A histidine sits near the end of a helix in UPF0235 protein J7484_14725, from Actinomycetes, offering a ring that can both pack and hydrogen bond. The site around it takes in neighboring strands and the target's tail, where a leucine and a proline lead to a terminal aspartate.

The target sequence: MPRYTVHAKPGSRRPGVEAGDDGTLTVRVAARAVDGAANEAVVAAVAEHFGVARSAVSIVRGRTARRKLVDVALPD

The starting design, an 84-residue helical minibinder: MSRRVRRLIRFIKKRLKREAPSLSAKQVDEIVDREARKMAKMKSERKGVRAFVEALKKGGVSKKLLHPMLYLIQYLFRLIKASQ

In silico complex, binder last:
Amino acid sequence: MPRYTVHAKPGSRRPGVEAGDDGTLTVRVAARAVDGAANEAVVAAVAEHFGVARSAVSIVRGRTARRKLVDVALPD
Amino acid sequence: MSRRVRRLIRFIKKRLKREAPSLSAKQVDEIVDREARKMAKMKSERKGVRAFVEALKKGGVSKKLLHPMLYLIQYLFRLIKASQ
């Protein structure tokens, strides 16, 4: 199960997922604070990016930080 | 080829067949199978992943779809190497 470093960018006018440095992901979300709403938006964006259900995506570290470690359950 | 590798290849193919209108189902199978076999013989992850992504790009796959494919193909490379 791959684990990605995600750099969350809250308060964005252009939500989306883009490539970050060294295989990281930059995730822009409209939610202004790094909290439950922002975390749900990050999970949704990552799930859409990989084409998996939201339940396949979990924030395993950094739930209150912009820099998060995120697991994605890809087929294996 | 391992079960894990075959499952990920099927996942990649399924997504390309669904989301890459420039490629027929047969073209998707041919490209993915060919590039996975080539990756199995390569040592460099960076070069192997790039070659695969470039093959999809030449097949007309959009930039929007190539972004997630990069990460899926990186994982595929690592699974292939882990199975050798």

All structures and binding outcomes here are predictions, with no measurements behind them.

At the start, binder helix 1 places R4, R7 and F11 along the target's tail, while its R15 reaches the backbone of that histidine, H49. From binder helix 4, H67 and P68 also meet target H49, Y71 lies against the target's strands, and L72 and Y75 touch target L74. Each candidate makes one or more swaps in the baseline, the best binder so far.

What does H67S do? In helix 4, the binder's histidine rests against target H49. The candidate is a better predicted binder and becomes the baseline. Serine only grazes target A19 and H49, while binder Y71 gains a hydrogen bond to the backbone of target G20. A smaller side chain may let the helix settle more comfortably against the strands.

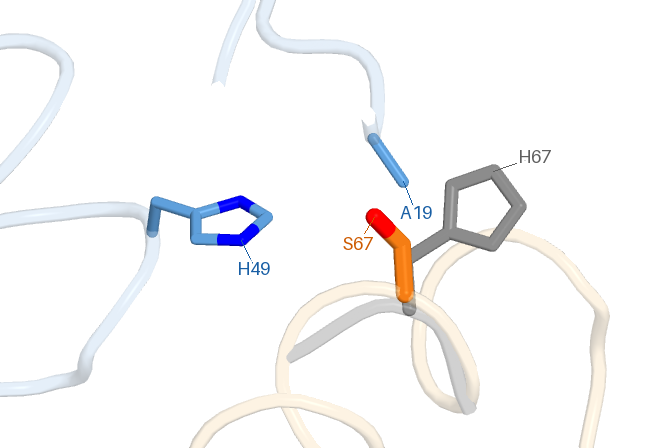
H67S, with the old side chain in gray, the new one in orange, and target A19 and H49 in blue. These views use one predicted model apiece and draw its polar contacts as dashes; the discussion ignores those that don't recur across predictions.

How does R7H+L8S fare? In helix 1, R7 hydrogen bonds to the backbone of target D76, and L8 just brushes target P75. Predicted affinity decreases sharply, and the baseline stays. No reliable bound arrangement emerges, so there are no new contacts to read. Losing a positive charge or putting a polar residue in a greasy spot could each be responsible.

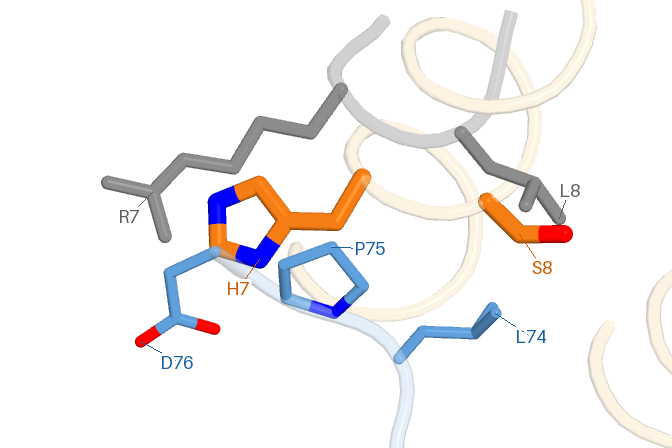
R7H+L8S beside target L74, P75 and D76.

What about L8F alone? The same binder leucine, at the edge of target P75, now becomes aromatic. This candidate ranks far higher, and the swap is carried forward. Phenylalanine lies against target L74 and P75. Binder L72 also gains contact with target F50 and binder Y71 bonds to the backbone of target G23, though binder R15 loses its bond to the F50 backbone. The ring probably improves the fit of this particular baseline, partly through those shifts in helix 4.

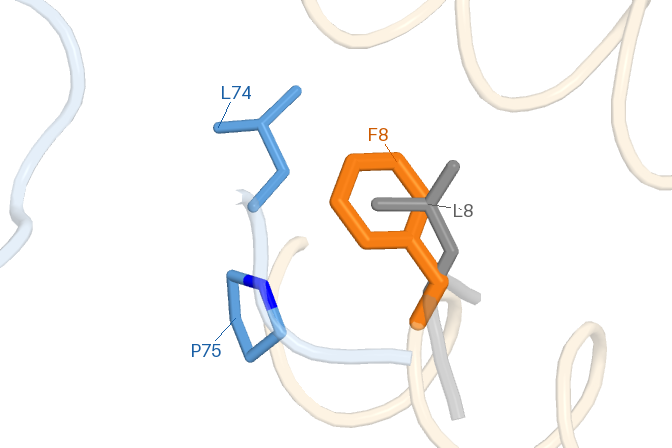
L8F with target L74 and P75.

What happens with Y71T? This helix 4 tyrosine spreads across target Y4, A19, G23, T24, L25 and F50, and hydrogen bonds to the backbone of G20, G23 and T24. Predicted affinity is about the same, so the baseline stands. Threonine touches target H49 and F50 and hydrogen bonds to H49. Binder S67 gains a bond to the backbone of target V17 and binder L70 meets target A19, while some packing on the tail is lost. The new contacts seem to make up for the missing ring.

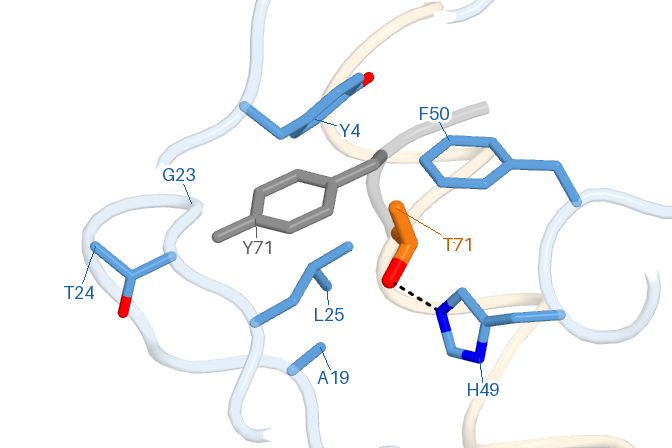
Y71T among target Y4, A19, L25, H49 and F50.

Where does R7V+Y71S land? Binder R7 holds the backbone of target D76, and Y71 still covers the target's strands and F50. The pair is predicted to stabilize the complex, and both swaps join the baseline. Valine nestles against target P75 and D76, while serine hydrogen bonds to target H49 and touches F50. Binder S67 and Q74 now bond to the backbone of target V17 and G20, respectively. Binder L70 reaches target A19, though L72 leaves target L74. A small residue at 71 appears to let its neighbors engage the strands, but neither swap can take the credit alone.

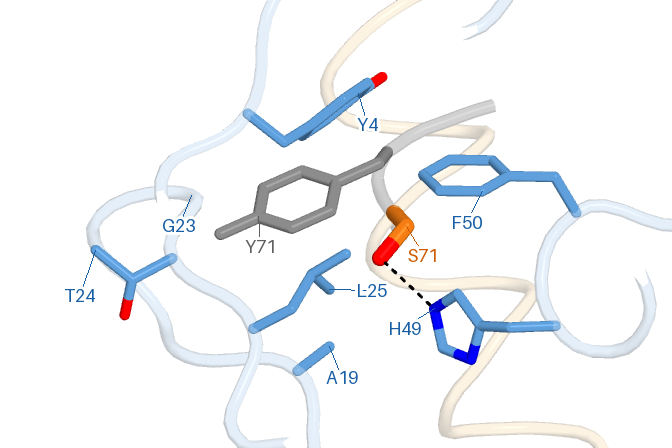
Y71S among target Y4, A19, L25, H49 and F50.

Does P68A change anything? The proline in binder helix 4 leans on target H49. The candidate ranks about level with the baseline and is not kept. Alanine preserves that contact, binder K64 adds a salt bridge with target E48, and binder S67 bonds to the backbone of target A19. These additions bring no clear predicted benefit, perhaps because exposed polar groups are already well served by water.

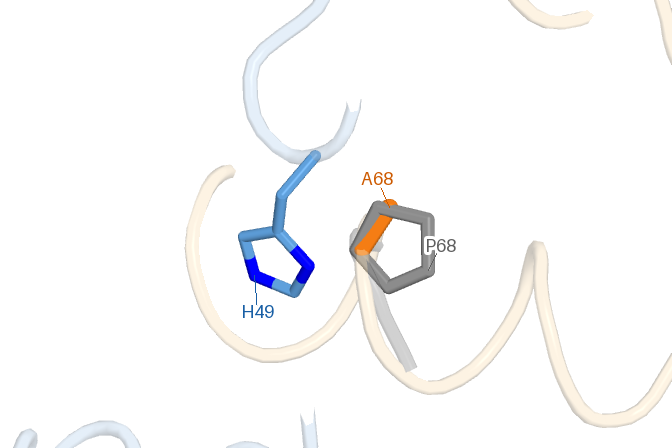
P68A next to target H49.

What comes of R4N+R15S? Both arginines belong to helix 1: R4 forms a salt bridge with target D76, and R15 hydrogen bonds to the backbone of target E48 and H49. The result is a much poorer predicted binder, with no dependable placement on the target. Arginine suits both an acidic tail and the exposed carbonyls at the end of a helix. Short, neutral side chains probably cannot do the same work, although the paired swaps leave each one's share unclear.

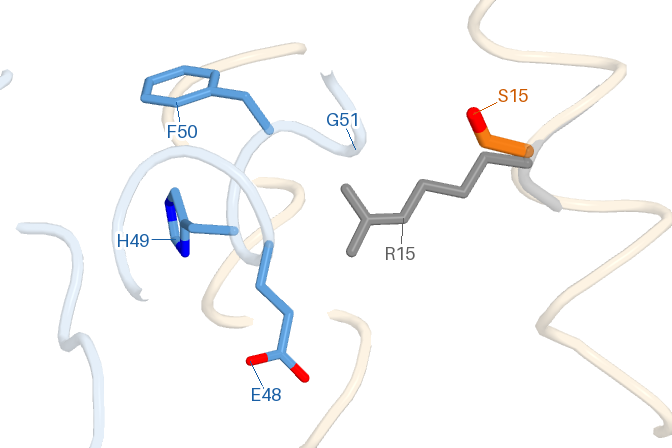
R15S laid onto the baseline's pose, near target E48, H49, F50 and G51.

How does F11I compare? This helix 1 phenylalanine sits against target P75. The swap is expected to hurt badly, and F11 stays. Isoleucine contacts target L74 instead, binder F8 loses target P75, and binder R4 loses its packing and salt bridge with target D76. Aromatic rings pack well on proline, so the flat ring may help align the target's tail with the rest of the helix.

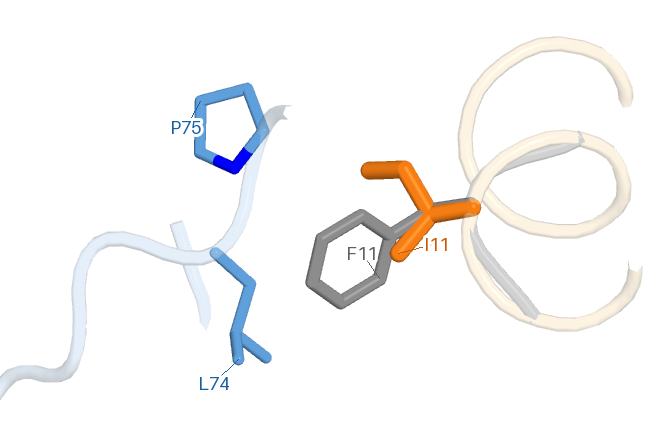
F11I with target L74 and P75, the old binder laid onto the new pose.

What is the effect of F8W+P68L? Binder F8 covers target L74 and P75, and binder P68 touches target H49. With both enlarged, the candidate ranks far lower. Tryptophan meets target P2 and L74, while leucine contacts target F50. Other contacts are reshuffled, with binder R4 and V7 losing packing on the tail and R15 trading the backbone of target E48 for that of F50. The extra bulk at either position may push the binder into a less favorable fit.

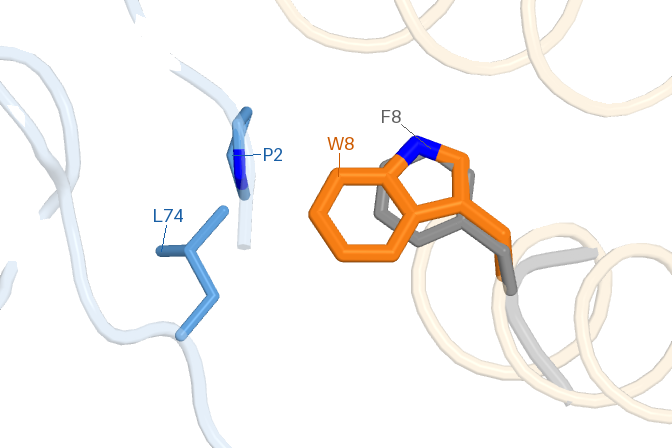
F8W with target P2 and L74, the old binder laid onto the new pose.

How about Y75L+L79F? In helix 4, Y75 contacts target P2, L74 and D76 and hydrogen bonds to D76, which binder L79 only skims. Predicted affinity decreases steeply. The new leucine touches target P2 and Y4, and the phenylalanine finds no lasting partner. The salt bridge from binder R4 disappears, along with F8's contact with target P75 and Q74's bond to target G20. Losing tyrosine's hold on the tail is a plausible cause, but L79F may contribute.

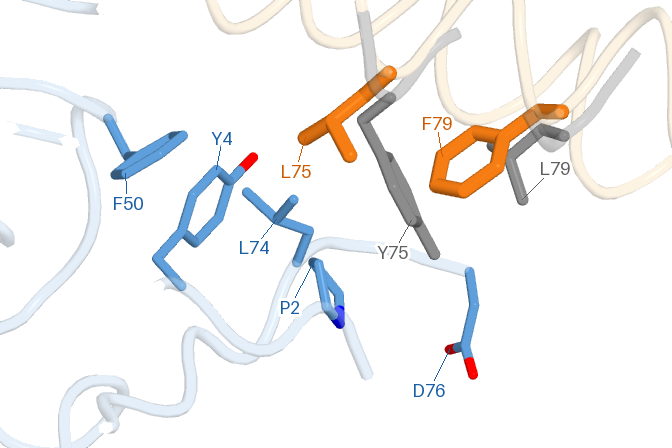
Y75L+L79F with target P2, Y4, F50, L74 and D76.

What does V7F bring? The helix 1 valine lies against target P75 and D76. Predicted binding is essentially unchanged, and the baseline keeps valine. Phenylalanine touches the same residues, which suggests that a small hydrophobic side chain already covers the useful surface.

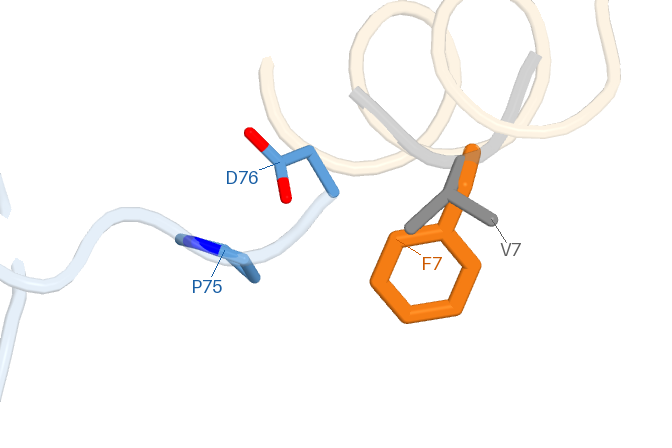
V7F beside target P75 and D76.

And F8Y? The swap adds a hydroxyl to the binder ring that rests on target L74 and P75. It is expected neither to help nor to hurt, so F8 remains. Tyrosine keeps target L74, but both it and binder V7 lose their packing on P75. Those particular contacts are apparently dispensable here.

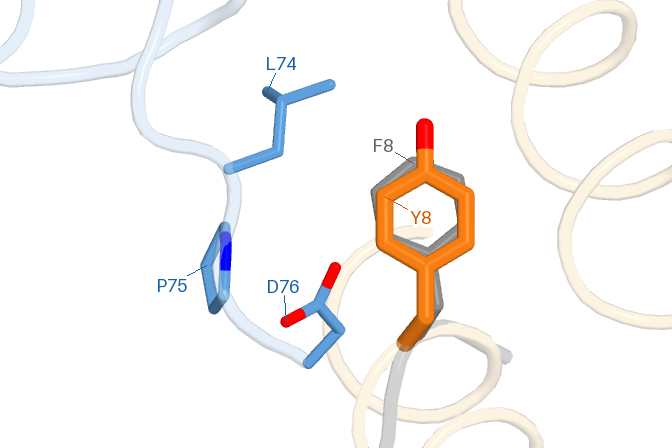
F8Y near target L74, P75 and D76.

Where does R15A+R50N rank? Binder R15 bonds to the backbone of target E48 and H49, while R50, in binder helix 3, forms a salt bridge with target D21. The candidate falls far below the baseline, and its position on the target is uncertain. Both swaps remove a long, charged side chain, and either loss could matter.

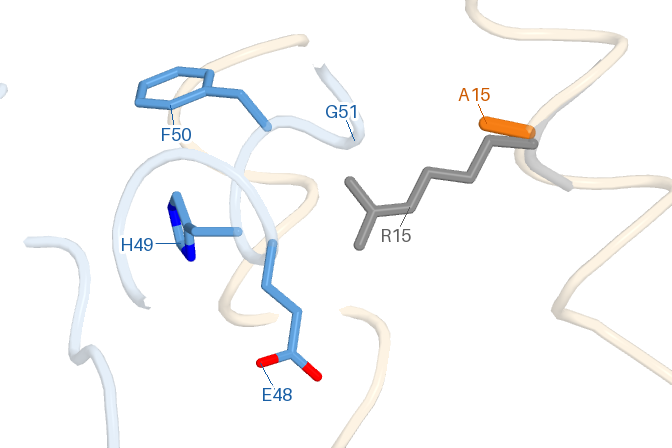
R15A laid onto the baseline's pose, near target E48, H49, F50 and G51.

What does R15P do on its own? Only the arginine that reaches the backbone of target E48 and H49 changes. The swap is predicted to destabilize the complex greatly. Proline makes no consistent contact with the target, and binder V7 slips off target P75. The lost hydrogen bonds are a likely cause, although proline may also distort helix 1.

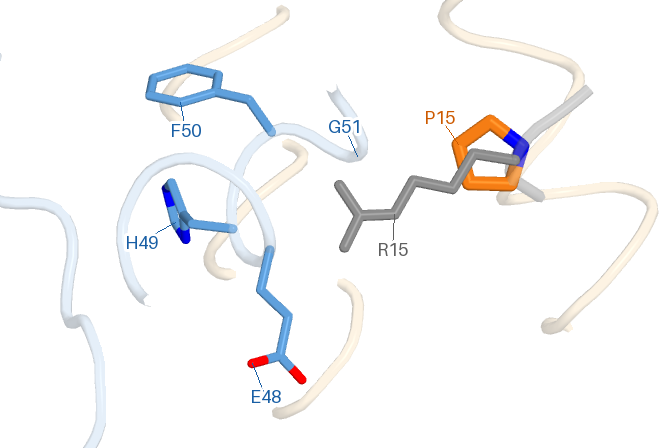
R15P with target E48, H49, F50 and G51.

How does R15Y perform? A large aromatic hydrogen bond donor replaces the same arginine opposite target E48 and H49. This is a far poorer predicted binder, for which no trustworthy complex emerges. Since tyrosine is much easier than proline to fit into a helix, the result points to arginine itself, probably its charge and flexible reach.

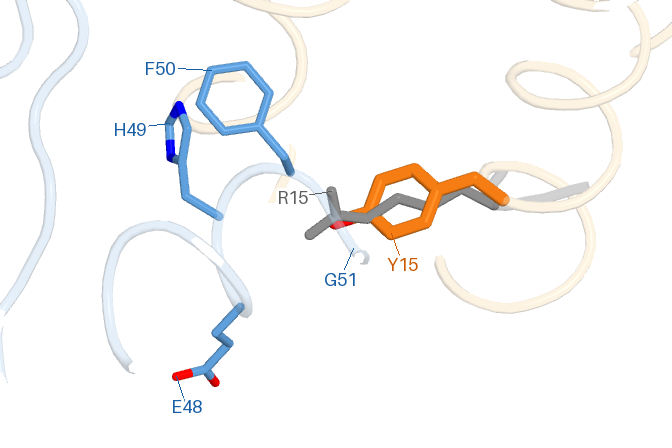
R15Y laid onto the baseline's pose, near target E48, H49, F50 and G51.

What follows from F8L? The binder's ring on target L74 and P75 reverts to the starting leucine. Predicted affinity holds about steady, and the baseline is retained. Leucine again only brushes target P75, but binder L72 regains contact with target L74, which may compensate. The opposite swap gave a large predicted gain before R7V+Y71S arrived, so the ring's value seems to depend on its surroundings.

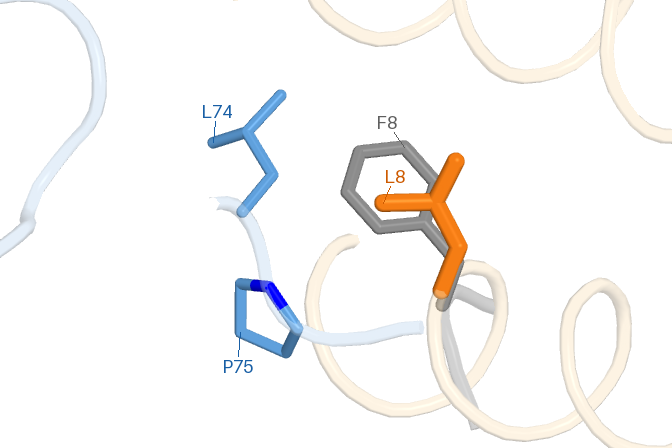
F8L beside target L74 and P75.

The best design overall carries R7V+L8F+H67S+Y71S and is a far better predicted binder than the start. Its sequence: MSRRVRVFIRFIKKRLKREAPSLSAKQVDEIVDREARKMAKMKSERKGVRAFVEALKKGGVSKKLLSPMLSLIQYLFRLIKASQ

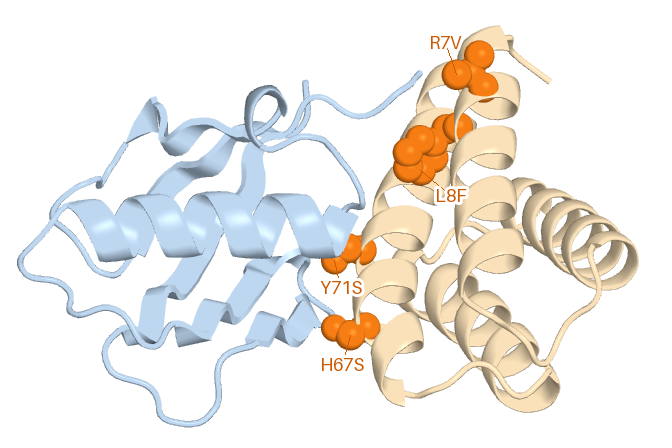
The whole final complex, with the target in pale blue, the binder in pale orange, and side chains that differ from the start as orange spheres.

The predictions favor a binder that holds both the end of the target's helix and its tail. The clearest preferences are for arginine at binder position 15, bonding to the backbone of target E48 and H49, and phenylalanine at 11, against target P75. Binder R4 and Y75, both engaging target D76, also look worth keeping, as does R50 opposite target D21, though these are changed only in paired swaps.

Along binder helix 4, the favored residues facing the H49 region are small: serine at 67, proline or alanine at 68, and serine at 71, whose predicted gain comes together with valine at 7. Position 7 also accepts phenylalanine. At 8, phenylalanine is the safest choice, with tyrosine and leucine comparable in the final design. The predictions argue against replacing R15 or putting isoleucine at 11, and against the pairs R7H+L8S, F8W+P68L and Y75L+L79F.